Nanobody design against an archaeal lactoylglutathione lyase

The surface that this nanobody covers on its target, an archaeal lactoylglutathione lyase, is made of strands, helices and loops, with aromatic and aliphatic side chains lying among glutamates. The structures and binding effects described here all come from computation, and none has been measured in a laboratory.

The target, possibly one domain of a larger protein: MYFEEEDLDSFLKKLKEMNSIEYVHELKEQPWGQRVIRFYDPDMHIIEVGEPMESVVKRLLSEGLPVEETSKRTLMPEEFVRQFL

The starting nanobody: DVQLQESGGGSVQAGGSLTLSCTASGLTSYFYTMGWYRQAPGKERELIATIISPRTIYYKDSVQGRFIITRDNTGDNTKSTVTLQMNRLKPEDTAVYYCNTAVLDLGKITWGQGTRVTVSS

Modelled complex:
Amino acid sequence: MYFEEEDLDSFLKKLKEMNSIEYVHELKEQPWGQRVIRFYDPDMHIIEVGEPMESVVKRLLSEGLPVEETSKRTLMPEEFVRQFL
Amino acid sequence: DVQLQESGGGSVQAGGSLTLSCTASGLTSYFYTMGWYRQAPGKERELIATIISPRTIYYKDSVQGRFIITRDNTGDNTKSTVTLQMNRLKPEDTAVYYCNTAVLDLGKITWGQGTRVTVSS
């Protein structure tokens, strides 16, 4: 099961306050730049929560990565990446 | 191995509608995009519509409002089907339409074989 969360840091903070959560892994940045967290629900199903890709693209551009480099890293089309200049 | 199967296409008069479909199989995660490019004779291949994520869809300006891309969220988690509804077609939309997927966790981009669309005036 997969969900998107724009503010993953705040989400993780709330998740940690529950103290009962069993993680597959905590917050991890994938090779394509997306931060993802994976944990179990009460029935031991895996829940995946990741950043929206527009947030990833915005972050990489704000860090100074050019459009072409951002596109190659994220596998997002340059046309999509350009929307966030 | 990711495989794409395209269907739809054909000939229609200007003002008509067509529906394209693309099914990806061999998916192992939710980290992928699916959409369409097109290539008219003598022109470069151009992105026209893609589903970036469950909540984010890109449309090229020239097709926005006329083309609708949707994803079928029913069935097998190892397959995904996207549909491109093309309305109010114009002769300028005549092209070969290619389904495309970027599978992020594999670092792989896969292309369909192409589906010809012809819009006559």

Residues are numbered sequentially along each chain, not by an antibody scheme. At the start, the binder's CDR1 lies mainly against the strand residues around target Y2 and Q34. CDR2 reaches the helical residues M53, E54 and F80, and CDR3 meets W32, L75 and M76 in the target's loops. Each step mutates the parent sequence, meaning the best design so far, and is judged against it.

Step 1. Binder L104, in CDR3, rests against target W32, M53, L75 and M76. Is L104F predicted to be affinity-enhancing, affinity-reducing or affinity-neutral? Result: Affinity-reducing in the model, so the parent sequence stays. The phenylalanine keeps W32, L75 and M76 but loses M53. Binder F31 trades target V36 for M53, binder T33 and I52 lose M76 and M53 respectively, and binder D105 comes near the like-charged target E48. The larger, flat ring probably fits this hydrophobic patch less well than leucine and unsettles its neighbours.

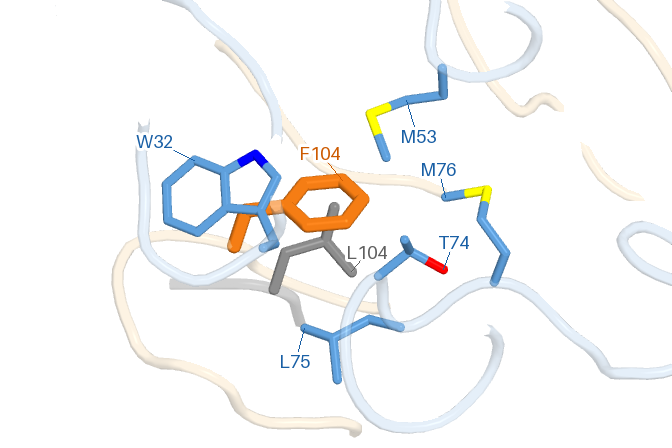
L104F beside target W32, M53, L75 and M76, with the old side chain in gray, the new one in orange and target residues in blue. In every panel, a dashed line is a polar contact in that particular model; a bond that most other predictions lack is treated as absent in the text.

Step 2. Binder D105, also in CDR3, lies against target W32. Does D105Q strengthen predicted binding? Result: No, computed binding stays about the same, and the mutation is not kept. Glutamine still touches W32, while binder F31 gains target M53 and loses W32, Q34 and V36. The negative charge at position 105 appears dispensable.

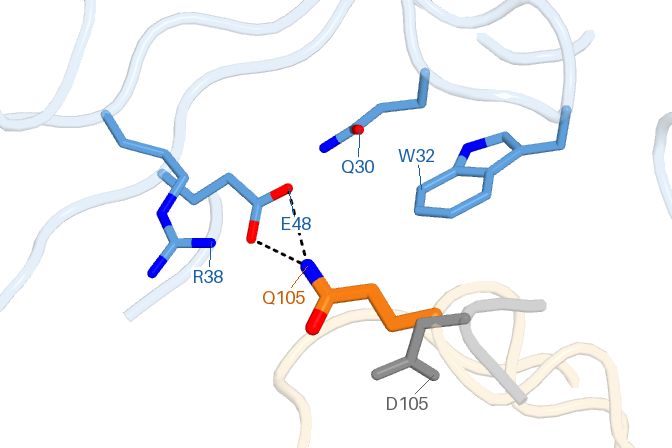
D105Q with target Q30, W32, R38 and E48.

Step 3. Binder P54, in CDR2, contacts target Y2, and binder G107, in CDR3, only grazes target L75. For predicted binding, is P54I/G107R an upgrade or a downgrade? Result: A predicted upgrade, and this variant becomes the parent sequence. I54 keeps Y2 and adds target E4. R107 lies against L75 and hydrogen-bonds to the backbone of target K72 and R73. Arginine plausibly suits this spot because its long stem can cover a leucine while its tip donates hydrogen bonds to carbonyl oxygens. Since the mutations arrive together, this step cannot divide the credit.

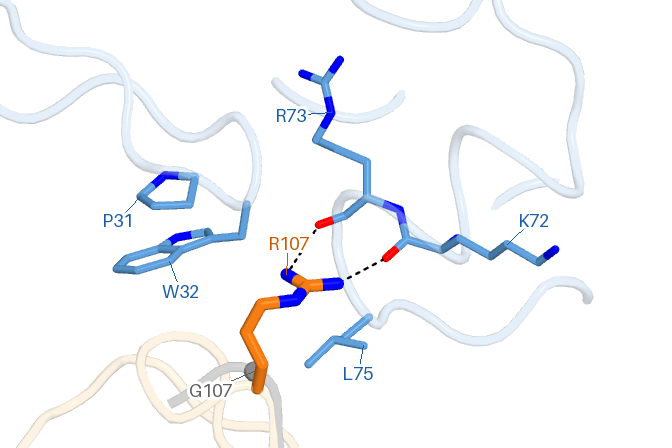
G107R with target P31, W32, K72, R73 and L75.

Step 4. Binder R107 now bonds to the backbone of target K72 and R73 and leans on L75. What is R107V expected to do to the interaction? Result: It loosens the modelled interaction, so arginine stays. Valine makes neither backbone bond and hardly reaches L75, although binder I109 settles against that leucine. The loss suggests that the arginine contributes in its own right, through reach and hydrogen bonding that valine lacks.

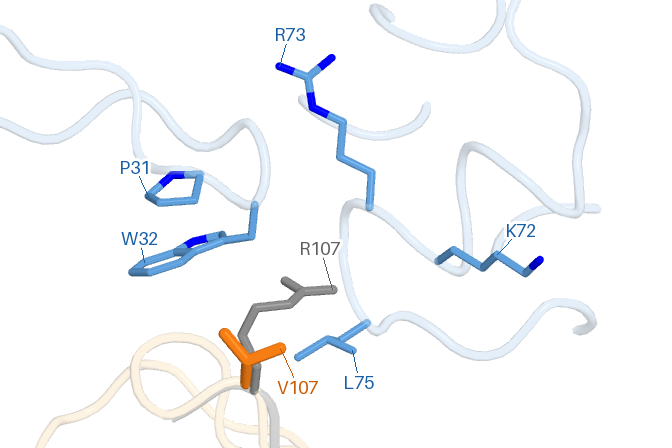
R107V with target P31, W32, K72, R73 and L75.

Step 5. Binder F31, in CDR1, touches target Y2, W32, Q34 and E48, while binder I52, in CDR2, sits on target M53, M76 and F80. Is F31W/I52N predicted to enhance affinity, reduce it or leave it unchanged? Result: It reduces predicted affinity and is dropped. The binder shifts on the target. W31 contacts W32, M53 and L75 and hydrogen-bonds to the T74 backbone, while N52 retains only M76. New contacts form elsewhere, but binder Y30 leaves target Y2 and binder S53 loses its hydrogen bond to target E4. Extra bulk at 31, a polar group at 52, or both could be responsible.

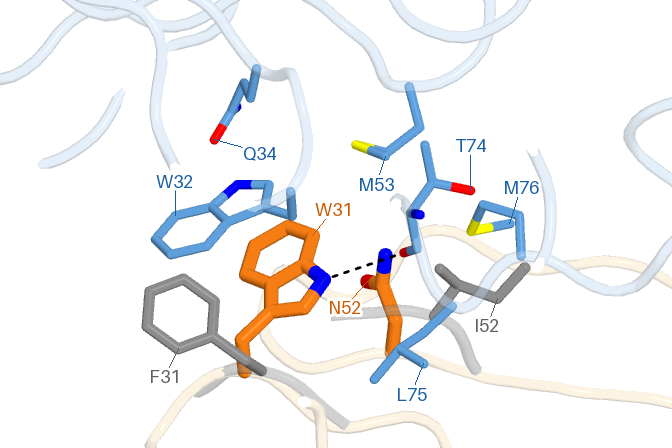
F31W/I52N with target W32, Q34, M53, T74, L75 and M76, the old binder superimposed on the new pose.

Step 6. Binder Y30, in CDR1, rests on target Y2. Does Y30W strengthen binding in the model? Result: No, predicted binding is much the same, and tyrosine is retained. Tryptophan rests on Y2 as well and finds no further partner. Either aromatic ring seems able to supply this contact.

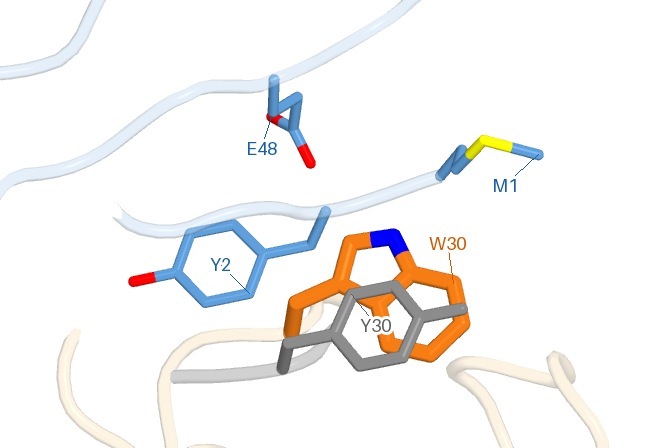
Y30W with target M1, Y2 and E48.

Step 7. Binder R55, in CDR2, only brushes target E4. Is R55K a predicted upgrade or downgrade? Result: Neither; the model sees a sideways move, and the parent sequence stands. Lysine keeps the positive charge but makes no lasting contact with the target. The arginine's faint contact probably contributes little.

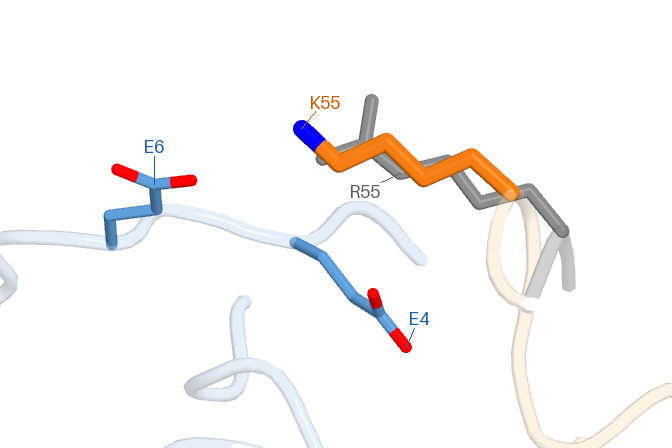
R55K with target E4 and E6.

Step 8. Binder I52 sits in the hydrophobic group formed by target M53, M76 and F80. What does I52R do to the modelled interaction? Result: It loosens the predicted interaction greatly and is discarded. Arginine keeps M53 and hydrogen-bonds to target Y2, but gives up M76 and F80. Binder I54 loses target Y2 and E4, and binder L104 loses M76, while binder F31 and T50 pick up target R38 and P77. A long, charged side chain apparently cannot replace isoleucine among these nonpolar residues, and the new contacts do not compensate.

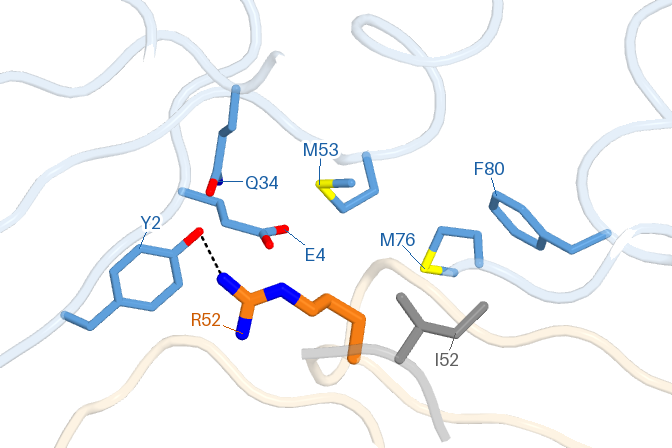
I52R with target Y2, E4, Q34, M53, M76 and F80.

Step 9. Binder R107 spans target L75 to reach the backbone of K72 and R73. How would you categorise the predicted effect of R107I: affinity-enhancing, affinity-reducing or affinity-neutral? Result: Affinity-reducing by prediction, and the parent sequence is unchanged. Like valine, isoleucine only skims L75 and cannot make the backbone bonds with its side chain. Hydrophobic character alone seems insufficient here, even beside a leucine.

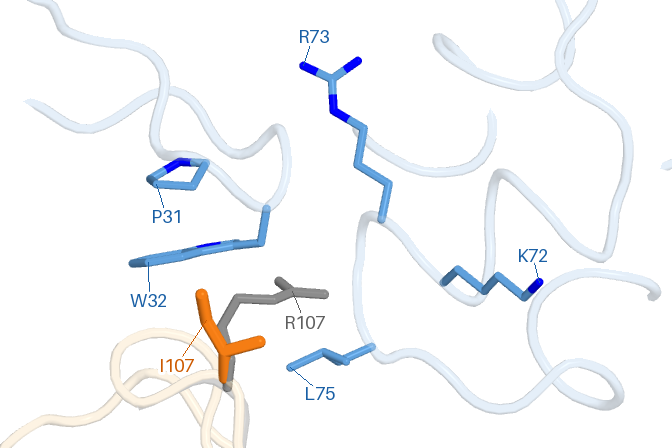
R107I with target P31, W32, K72, R73 and L75.

Step 10. Binder Y58, in CDR2, lies along target E79, F80 and Q83 on a helix. Does Y58N strengthen computed binding? Result: No, predicted binding gets far weaker, so tyrosine stays. The variant cannot be placed on the target with confidence, which leaves no new contacts to read. A likely explanation is that small, polar asparagine cannot cover the helix face as the broad tyrosine ring does.

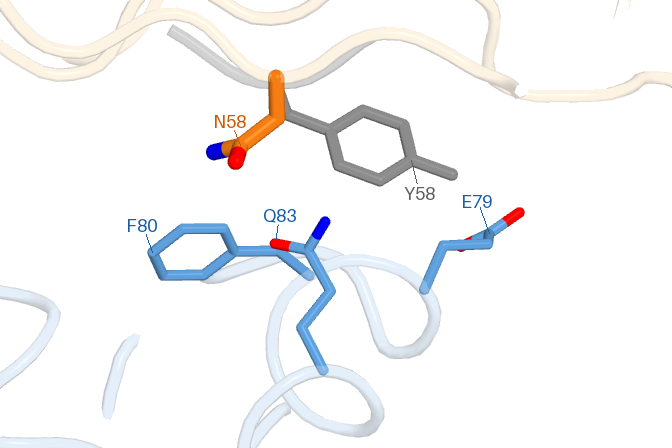
Y58N with target E79, F80 and Q83, the variant superimposed on the earlier design's pose.

Step 11. Binder A102, in CDR3, makes only glancing contact with target L75. In the model, is A102D an upgrade or a downgrade? Result: A large predicted downgrade, and it is not carried forward. No reliable binding arrangement emerges. Aspartate may force a charge against the leucine, where it would be poorly solvated, or it may disturb the shape of CDR3. A residue with little contact can still have little freedom to change.

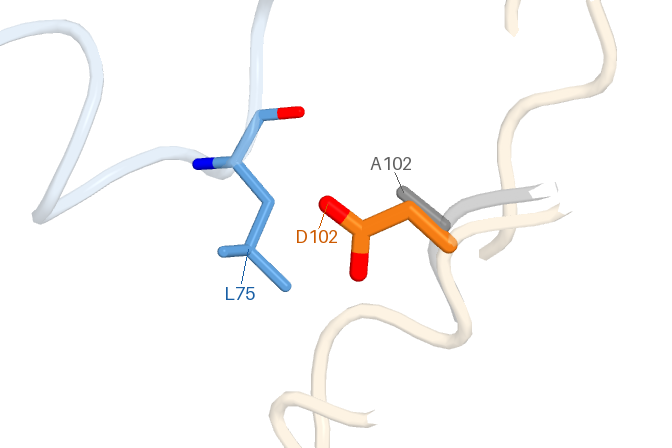
A102D with target L75, the variant superimposed on the earlier design's pose.

Step 12. Binder R107 engages target L75 and the backbone of K72 and R73. What is R107S predicted to do to the interaction? Result: It loosens the computed interaction sharply, and arginine again stays. The model gives no trustworthy placement for this variant. Serine can donate a hydrogen bond but is presumably too short to reach the target backbone. It also lacks the nonpolar bulk of valine and isoleucine, which may be why it fares worse than either.

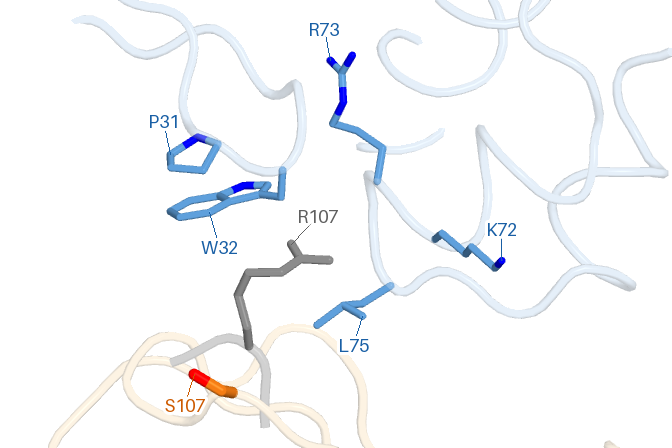
R107S with target P31, W32, K72, R73 and L75.

Step 13. In CDR2, binder R55 lightly touches target E4, and binder Y58 covers target E79, F80 and Q83. Is R55H/Y58H expected to enhance affinity, reduce it or be neutral? Result: It strongly reduces predicted affinity, and the pair is dropped. The position of the binder becomes uncertain. Steps 7 and 10 make the loss of tyrosine the likelier cause, histidine being a smaller and more polar ring, but neither mutation is tested alone.

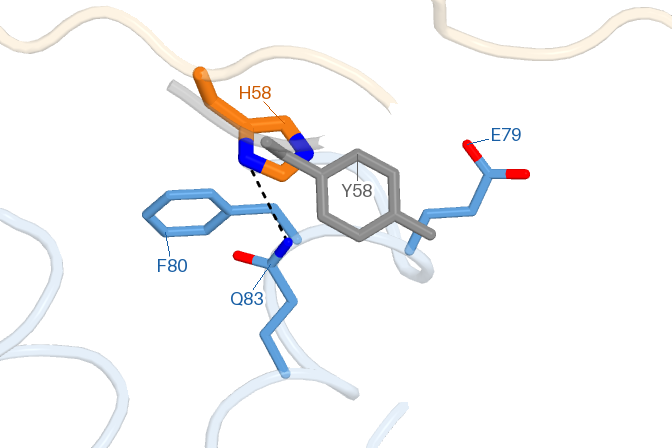
Y58H with target E79, F80 and Q83.

Step 14. Binder T56, in CDR2, hydrogen-bonds to target E54 and presses against both E54 and F80. Does T56S strengthen predicted binding? Result: Yes, it strengthens binding in the model and joins the parent sequence. Serine keeps the hydrogen bond to E54 but gives up the packing. The contacts do not explain the gain, though they suggest that the hydroxyl is the useful part and threonine's methyl group is unnecessary.

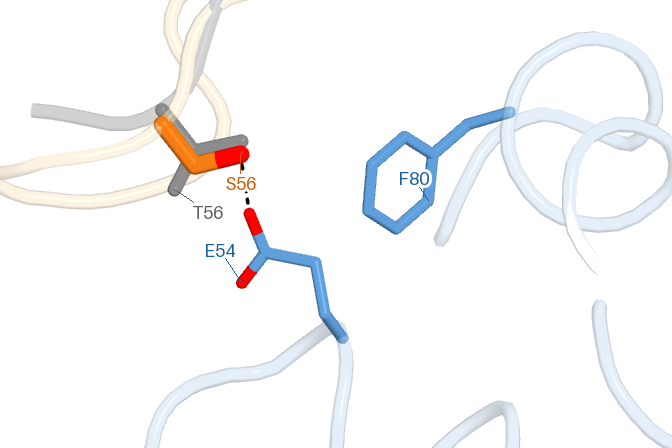
T56S with target E54 and F80.

Step 15. In the current parent sequence, binder F31 contacts target Y2, W32, Q34, V36 and E48. For computed binding, is F31P an upgrade or a downgrade? Result: A predicted upgrade, giving a new parent sequence. Proline keeps Y2, W32 and Q34, releases V36 and E48, and gains M53. Binder L104 adds target T74, while binder Y30 and I54 lose target M1 and F3 respectively. The compact ring may let the binder settle more snugly, or it may stiffen CDR1 in a useful shape.

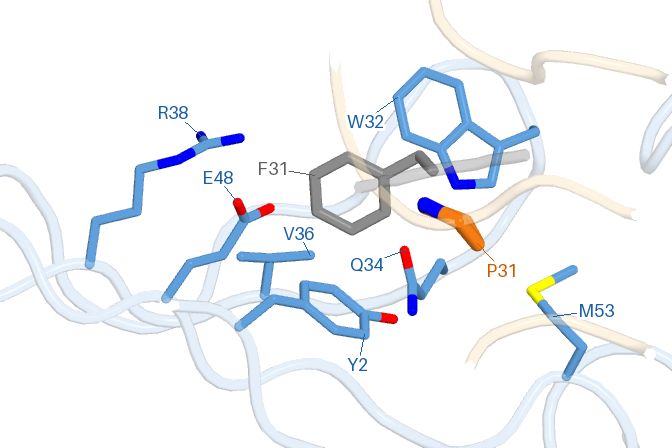
F31P with target Y2, W32, Q34, V36, R38, E48 and M53.

Step 16. In CDR3, binder D105 lies against target W32, and binder I109 is just within reach of target L75. What does D105R/I109T do to the predicted interaction? Result: Nothing notable; the modelled interaction holds, and the parent sequence is kept. R105 stays on W32 and forms a salt bridge with target E48, but also approaches the positively charged target R38. T109 makes no stable contact. Attraction and repulsion may cancel at 105, though the paired mutation could mask an effect.

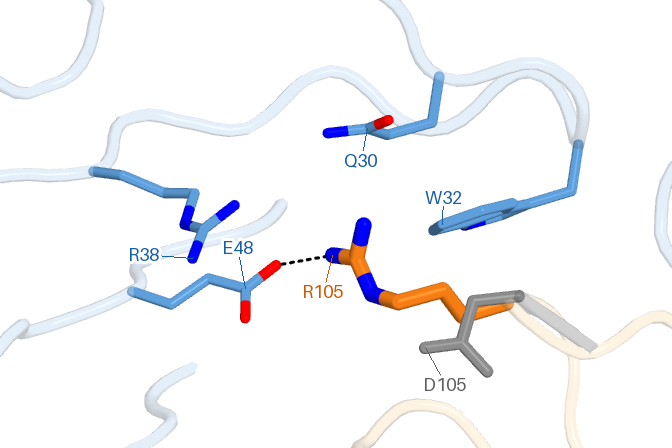
D105R with target Q30, W32, R38 and E48.

The best design overall carries F31P/P54I/T56S/G107R. It is predicted to bind far better than the starting nanobody, and its interface is modelled with confidence.

Its sequence: DVQLQESGGGSVQAGGSLTLSCTASGLTSYPYTMGWYRQAPGKERELIATIISIRSIYYKDSVQGRFIITRDNTGDNTKSTVTLQMNRLKPEDTAVYYCNTAVLDLRKITWGQGTRVTVSS

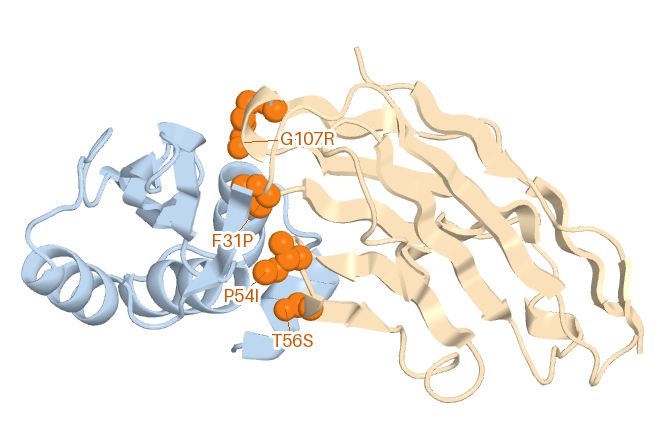
The whole final complex, with the target in pale blue, the binder in pale orange and the side chains that differ from the start as orange spheres.

For this target, the predictions favor an aliphatic centre: binder I52 against target M53, M76 and F80, and binder L104 against target W32, M53, L75 and M76. Around it, they favor tyrosine at binder position 58 to cover the helix bearing F80, and arginine at 107 to cross target L75 and bond to the backbone of K72 and R73. Compact residues do well at binder positions 31 and 56, with proline beside target Y2 and W32 and serine bonding to target E54. Binder I54 contacts target Y2 and E4, although its separate benefit is untested.

Binder positions 30, 55 and 105 appear more tolerant, at least of the aromatic swap at 30, lysine at 55 and the polar or charged residues tried at 105. The predictions argue against arginine at 52, aspartate at 102, phenylalanine at 104, a smaller polar residue at 58, and short side chains at 107 that cannot reach the target's backbone.